Engineer: The target is a SnoaL-like protein from Microbacterium agarici.

Target sequence: MEINLPSDCGNAPRTIIVGEFVAKWAQGESDAVAEWLADEARWSIVGEGTHLGPRGSREAIPRITAERLDVLSIVAHGRFASCDGYLEAGTTRIAFSHVFRFAGASKSAKVAELRTYLVQTS

Starting minibinder: SDDDDIYKKMQAQYNHLQRLKRELKKKINSGNSSPSTKQQYKEMKKLLKEFLKLIKEERKRQQQKQKKKKKKKKKKKS

Structure prediction before any mutation:
């Protein structure tokens, strides 16, 4: 898989964590993604369902085997973070956005809530 | 500056979410939609309102920071 992260991510620990999270998510590595989820985490795939706890990552990884991930931006602000981009596989292109709420302000805080938007654009 | 970068990134993500909302609307208008598509559109509208509030809060915080900076400079000079 080709992985393109924004060149201006900065040095903020939460921005780095989101970048790693979205890359592992795109690769379908549910165990790696689960390490960042709080025990009571809620991960909503908007319009499809909500998955609870770290094991919910098994149901929240992409259904396609993506060949390319392009992350356009990553924003972190307090407990809030978000990222947006595209997954590509063959002629299929899926726009995504992940919106995170962390359980606390520390750099070690886990994800308490995650909302994912997926829109096929081709 | 870091504050300017955060605000610009939040605005860029807001613009991206607006683009996704337009794509969902196109699917609905063309009849190429499902209940999931319509639910995504509804939730995207709510998210955009939330995101706009966050952008406004960040702008307020930056203005308060600059106001405090100006007051500190005035105190040092007087």
């Amino acid at each position: 898989m080709e992985i393109n992260l924004p060149s201006d991510c900065g040095n903020a620990p939460r921005t780095i964590i989101v970048g790693e999270f979205v890359a592992k998510w795109a690769q379908g590595e549910s165990d790696a993604v689960a390490e960042w989820l709080a025990d009571e985490a809620r991960w909503s795939i908007v319009g499809e369902g909500t998955h609870l706890g770290p094991r919910g990552s098994r149901e929240a990884i992409p259904r396609i085997t993506a060949e390319r991930l392009d992350v356009l931006s990553i924003v972190a602000h307090g407990r809030f973070a978000s990222c947006d981009g595209y997954l590509e596989a063959g002629t299929t292109r899926i726009a995504f956005s992940h919106v995170f709420r962390f359980a606390g302000a520390s750099k070690s805080a886990k994800v308490a809530e995650l909302r994912t938007y997926l829109v096929q654009t081709s | 500056s870091d504050d300017d970068d955060i605000y610009k990134k939040m605005q860029a993500q807001y613009n991206h979410l607006q683009r996704l909302k337009r794509e969902l609307k196109k699917k609905i208008n063309s009849g190429n939609s499902s209940p999931s598509t319509k639910q995504q559109y509804k939730e995207m509208k709510k998210l955009l309102k939330e995101f706009l509030k966050l952008i406004k809060e960040e702008r307020k915080r930056q203005q308060q920071k600059q106001k405090k900076k100006k007051k500190k400079k005035k105190k040092k000079k007087s």

Analyst: All structures and binding effects here are computed predictions, not experimental measurements.

Engineer: What does Arg61→Gln do in the binder's second helix?

Analyst: By the model, binding is about equally likely. Arg61 hydrogen-bonds to and rests against the target's His77. With glutamine there is no dependable pose to explain the tie, and the starting design stays.

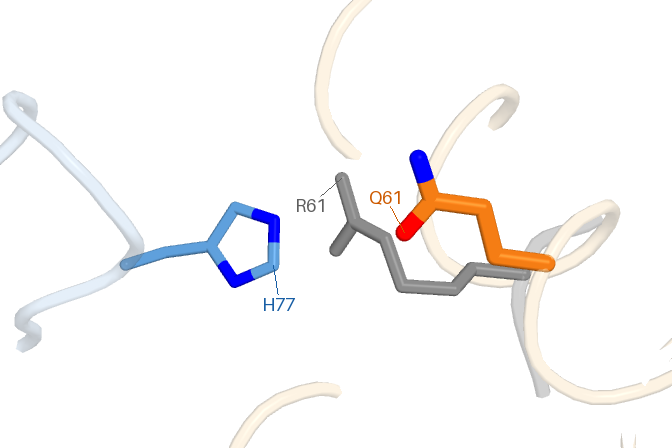
Arg61→Gln beside the target's His77, with the old side chain gray, the new one orange and target residues blue. Each close-up shows one of several predicted models, with close polar atoms joined by dashes; the text counts only contacts that most of the models share.

Engineer: And Gln13→Asn/His16→Leu, in the first helix?

Analyst: The candidate is less likely to bind, by the model. Gln13 hydrogen-bonds to the target's Ser73 and Ser82, and His16 lies against its Asp84. Asparagine is shorter and leucine cannot hydrogen-bond through its side chain, but the new pose is uncertain and neither can be singled out.

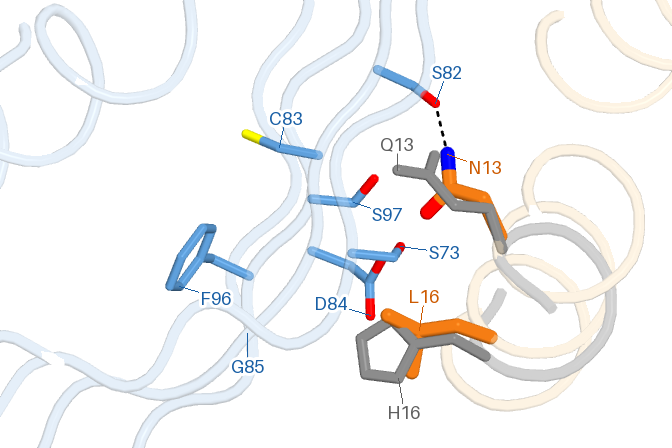
Gln13→Asn/His16→Leu near the target's Ser73, Ser82 and Asp84.

Engineer: What about Met44→Gln, in the second helix?

Analyst: The model makes binding less likely. Met44 sits against the target's Tyr117, whose ring may suit a nonpolar neighbor better than an amide. Glutamine's own placement is unresolved.

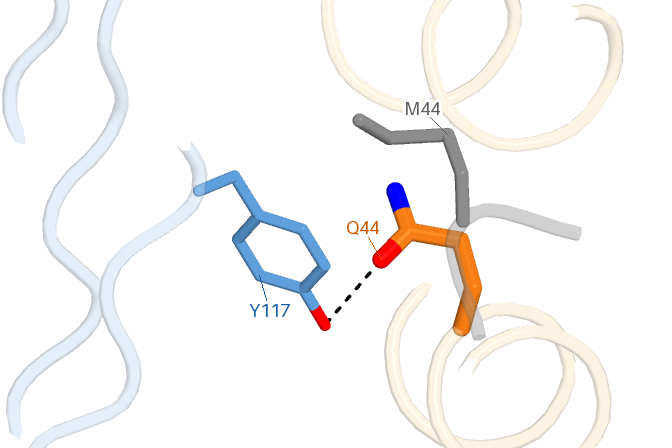
Met44→Gln beside the target's Tyr117.

Engineer: How does Gln13→Lys/Leu47→Lys fare, with a substitution in each helix?

Analyst: Predicted binding becomes less likely. Besides replacing Gln13's amide, this puts a charge where Leu47 meets the target's Val99 and Tyr117. Either could be costly, and no reliable pose emerges.

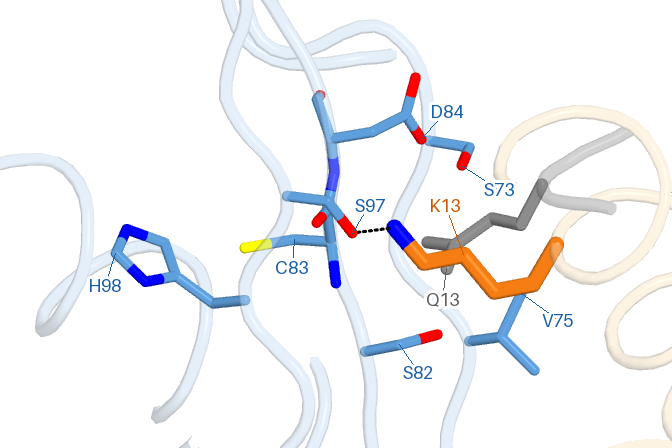
Gln13→Lys near the target's Ser73, Ser82 and Asp84.

Engineer: What happens with Glu43→Asp/Met44→Gln?

Analyst: This pair is less likely to bind, by the model, and its pose is unclear. Glu43 lies along the target's Val46, which a shorter aspartate might miss, but Met44→Gln alone already sets the design back.

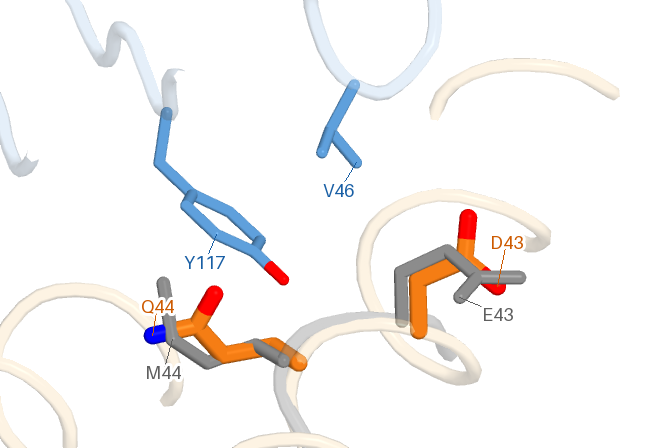
Glu43→Asp/Met44→Gln with the target's Val46 and Tyr117.

Engineer: And Gln39→Arg, earlier in that helix?

Analyst: The predicted chance of binding hardly moves. Both residues touch Gly47 in a target loop. Arginine adds a hydrogen bond to its backbone without evident benefit, so the starting design stays.

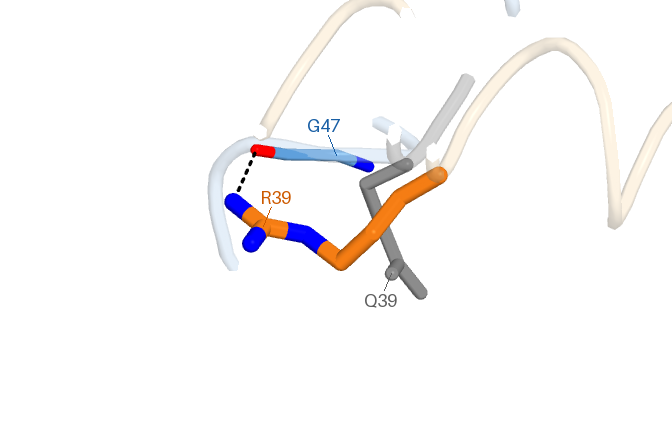
Gln39→Arg beside the target's Gly47.

Engineer: What does His16→Arg do?

Analyst: It is far more likely to bind, by the model, and becomes the best design so far. Histidine only rests against the target's Asp84. Arginine forms a salt bridge with it, hydrogen-bonds to Ser73 and reaches Leu72, so both length and charge may help. The binder's Glu43 also gains contact with the target's Tyr117.

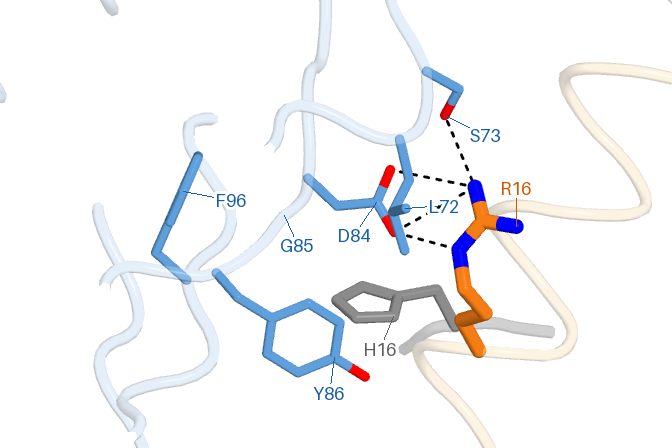
His16→Arg among the target's Leu72, Ser73 and Asp84.

Engineer: What about Arg16→Phe?

Analyst: Binding becomes far more likely again in the model, and Phe16 is carried forward. The salt bridge and hydrogen bond go, but the ring covers the target's Leu72, Asp84, Gly85 and Tyr86. Glycine has no side chain, which probably leaves room for a flat ring against the strand. Coverage seems to matter more here than charge.

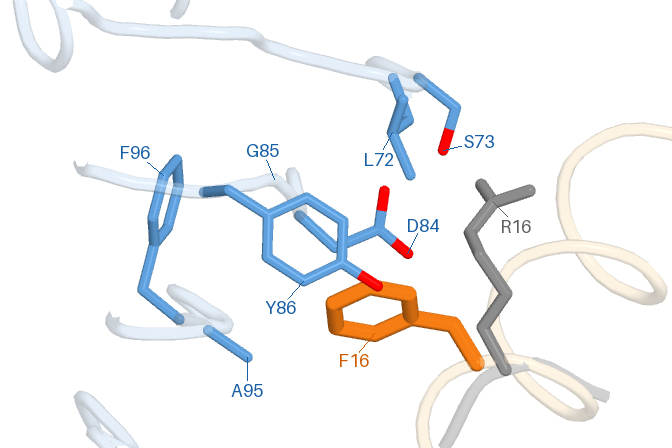
Arg16→Phe with the target's Leu72, Asp84, Gly85 and Tyr86.

Engineer: How does Phe16→His/Ser36→Lys compare?

Analyst: It is far less likely to bind, by the model. His16 hydrogen-bonds to the target's Asp84 but gives up the rest of the ring's patch, and the binder's Gln13 loses its bonds to the target backbone. In the second helix, Lys36 trades serine's bond to the target's Gly47 for a salt bridge with Glu48, while approaching the like-charged Arg63. Either substitution could contribute.

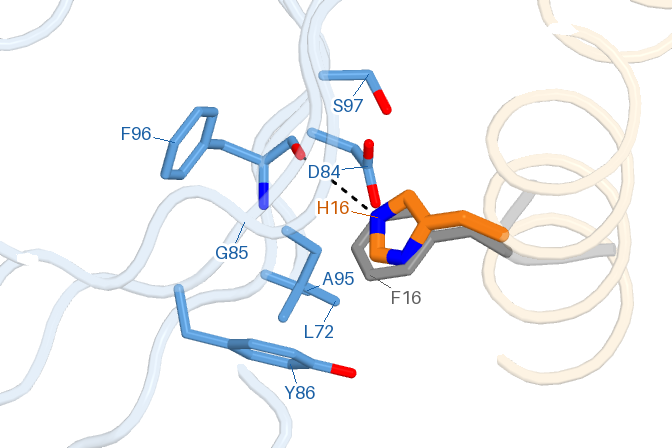
Phe16→His near the target's Leu72, Asp84, Gly85 and Tyr86.

Engineer: And Lys9→Phe, in the first helix?

Analyst: The model rates binding less likely. Lys9 makes a salt bridge and a backbone hydrogen bond with the target's Asp8 and touches Val75. Phenylalanine merely leans on Asp8 and Cys9, suggesting that this acidic loop prefers a polar partner.

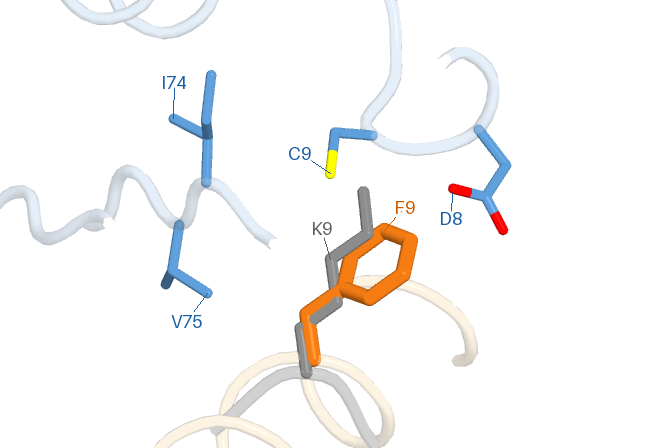
Lys9→Phe near the target's Asp8, Cys9 and Val75.

Engineer: What does Ser36→Lys/Gln39→Glu give?

Analyst: Binding is about as likely as before, by the model, so neither is kept. Lys36 again exchanges the hydrogen bond to the target's Gly47 for a salt bridge with Glu48, while Glu39 touches Gly47 as glutamine does. This loop appears tolerant.

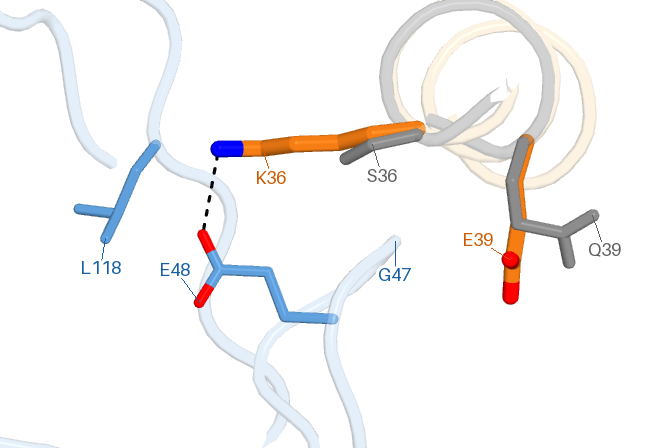
Ser36→Lys/Gln39→Glu beside the target's Gly47 and Glu48.

Engineer: What about Lys9→Asn/Glu58→Phe?

Analyst: This candidate is more likely to bind, by the model, and is now the best design so far. Asn9 gives up lysine's bonds to the target's Asp8 and only grazes the surface. In the second helix, Phe58 settles against the target's His77, which Glu58 scarcely reaches, while the binder's Arg61 loses that contact. Ring-to-ring packing is a plausible gain, but the substitutions are not separated.

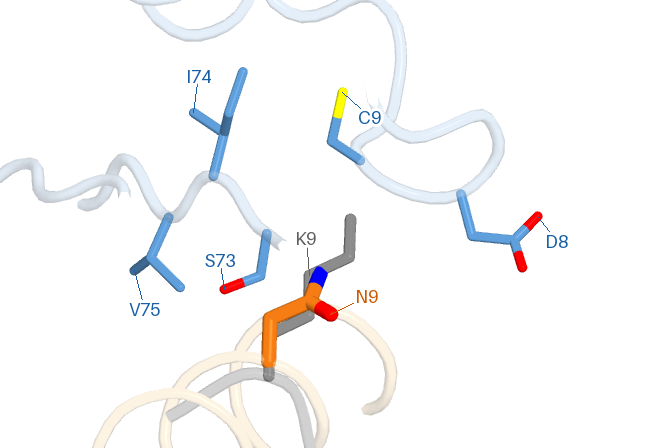
Lys9→Asn near the target's Asp8, Ser73 and Val75.

Engineer: And Gln13→Arg/Gln40→Ile?

Analyst: The model sees no real change in the likelihood of binding, and both glutamines stay. Arg13 gains a salt bridge with the target's Asp84 and still bonds to Ser82, but no longer to Ser73. In the second helix, Ile40 keeps contact with the target's Val46 but cannot bond to Leu118's backbone. Gains and losses may cancel.

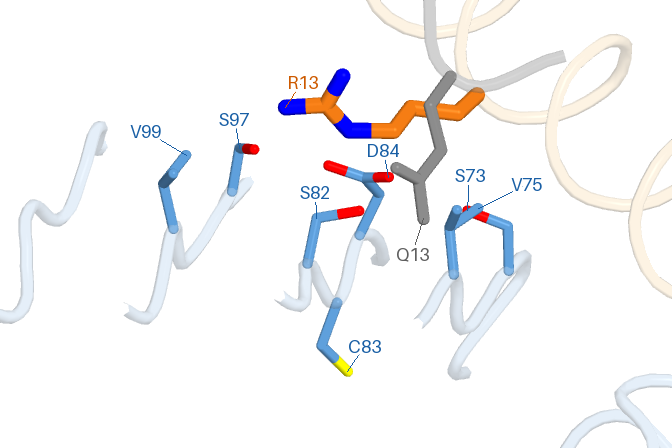
Gln13→Arg near the target's Ser73, Ser82 and Asp84.

Engineer: What does Phe16→His do alone?

Analyst: Binding is far less likely, by the model. No trustworthy pose emerges, but replacing the larger, nonpolar ring over the target's Leu72, Gly85 and Tyr86 is enough to hurt this design.

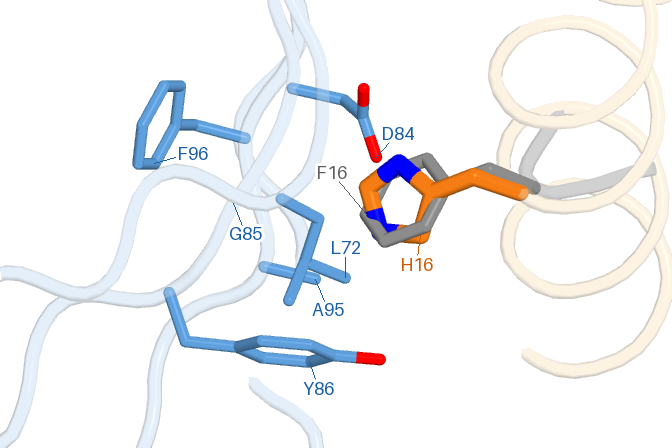
Phe16→His with the target's Leu72, Gly85 and Tyr86.

Engineer: How about Met44→Trp?

Analyst: The predicted likelihood of binding falls sharply. Tryptophan keeps the target's Tyr117 and adds Val119, but the binder's Ser36, Gln39 and Gln40 lose contacts with the target's Val46 and Gly47. Its bulk may lever the helix off that loop.

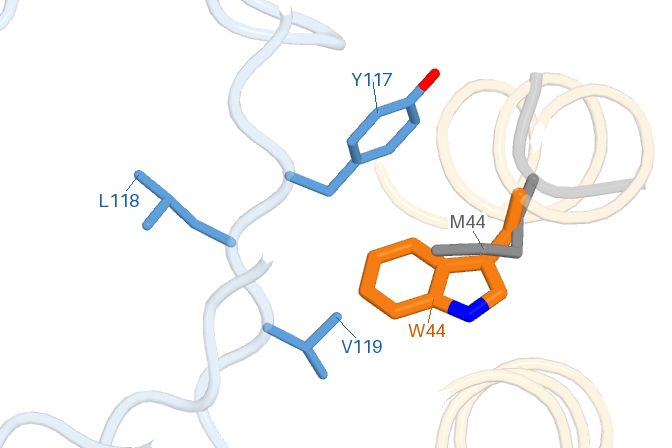
Met44→Trp beside the target's Tyr117 and Val119.

Engineer: And Ile6→Asn, early in the first helix?

Analyst: It is no more or less likely to bind, by the model, so Ile6 stays. Isoleucine brushes the target's Val75 and Ala76, whereas asparagine hydrogen-bonds to Ala76's backbone. At this edge, the bond may only replace one with water.

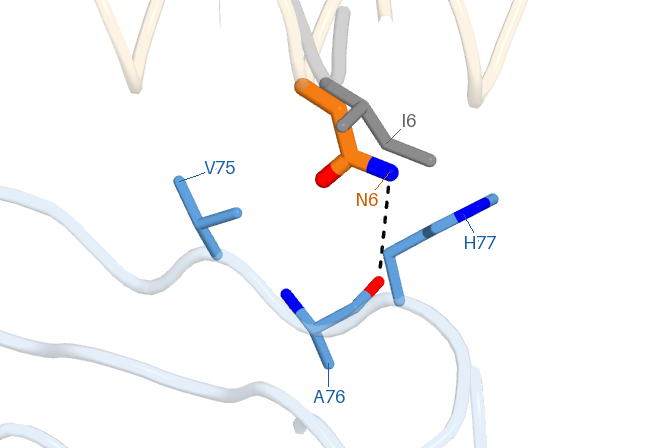
Ile6→Asn near the target's Val75 and Ala76.

Engineer: What does Asp5→Arg/Leu20→Met do in the same helix?

Analyst: The model finds binding more likely, and both are carried forward. Asp5 has no steady partner, while arginine lies along the target's Asp8, Cys9 and Gly10. Leu20 touches the target's Val119, and flexible methionine also reaches Ala95, Phe96 and Tyr117. The binder's Phe16 gains Ala95, though Gln40 and Glu43 lose some contacts. Either substitution could supply the benefit.

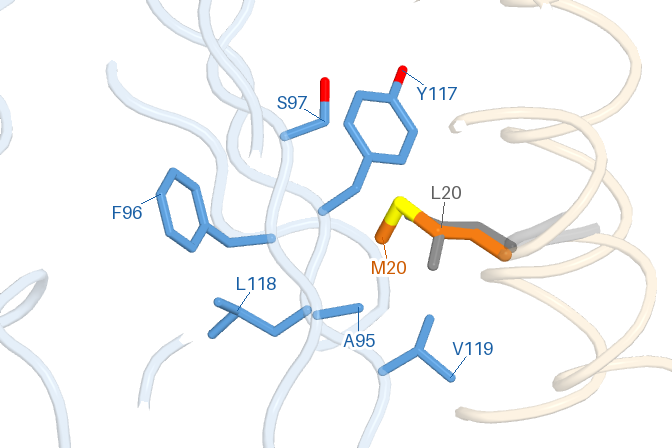
Leu20→Met among the target's Ala95, Phe96, Tyr117 and Val119.

Engineer: What about Asn9→Asp?

Analyst: Predicted binding is about as likely, and Asn9 stays. In this design asparagine hydrogen-bonds to the backbone of the target's Asp8, whereas aspartate only skims Ser73, Ile74 and Val75. That bond seems dispensable.

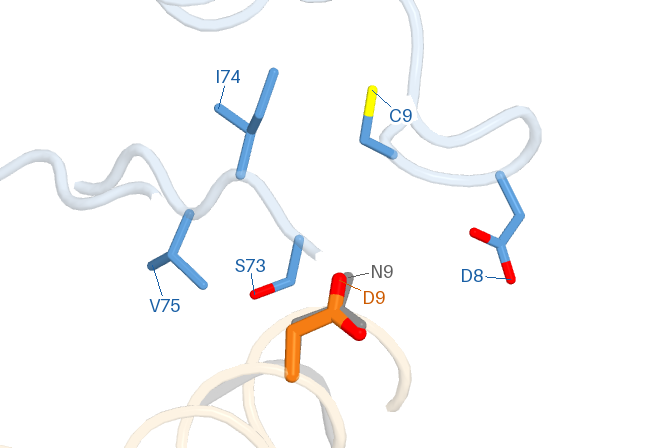
Asn9→Asp near the target's Asp8, Ser73, Ile74 and Val75.

Engineer: And Phe16→His in this design?

Analyst: This time it is about equally likely to bind, by the model, and Phe16 stays. Histidine loses the target's Leu72 and Ala95, but covers Asp84, Gly85 and Tyr86 and hydrogen-bonds to Phe96's backbone. Perhaps Met20 or Arg5 steadies the helix enough for the smaller ring to serve.

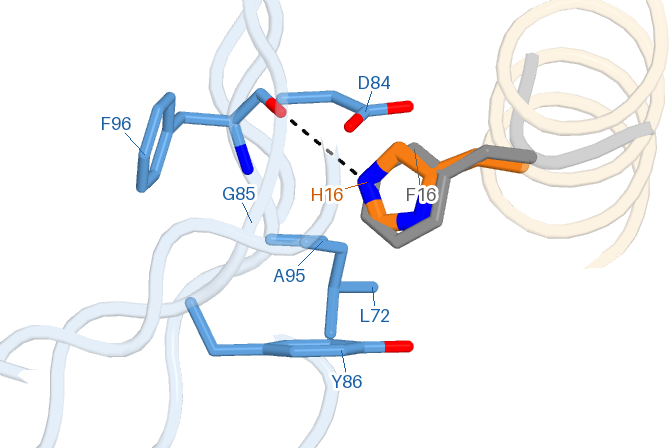
Phe16→His with the target's Asp84, Gly85, Tyr86 and Phe96.

Engineer: Which design is best overall?

Analyst: The one carrying Asp5→Arg/Lys9→Asn/His16→Phe/Leu20→Met/Glu58→Phe. By the model, it is far more likely to bind than the start, and its interface is confidently predicted.

Final sequence: SDDDRIYKNMQAQYNFLQRMKRELKKKINSGNSSPSTKQQYKEMKKLLKEFLKLIKEFRKRQQQKQKKKKKKKKKKKS

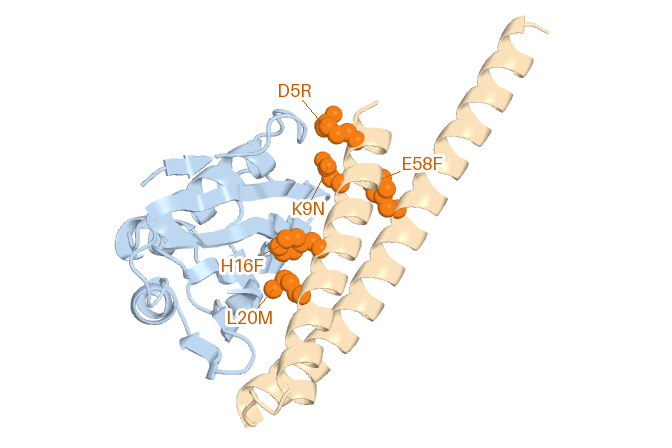
The final complex, with the target pale blue, the binder pale orange and side chains that differ from the start as orange spheres.

Engineer: What does this target want from a binder?

Analyst: The predictions favor two helices covering its strands with well-fitted, largely nonpolar side chains. The clearest preference is phenylalanine at binder position 16, over the target's Leu72, Gly85 and Tyr86. Arginine is a lesser option, and histidine keeps pace only once Arg5 and Met20 are present.

The binder's Met44 and Leu47 cover the target's Tyr117, and its Gln13 hydrogen-bonds to Ser73 and Ser82. Binder Met20 by the target's Ala95 and Val119, Phe58 against His77, and Arg5 and Asn9 by the Asp8 loop are also favored, though each arrives as half of a pair.

The predictions argue against glutamine or tryptophan at binder position 44, phenylalanine at 9 and, less certainly, lysine at 47 or asparagine or lysine at 13. Extra polar bonds at the edges, from positions 6, 36 or 39, bring no predicted gain.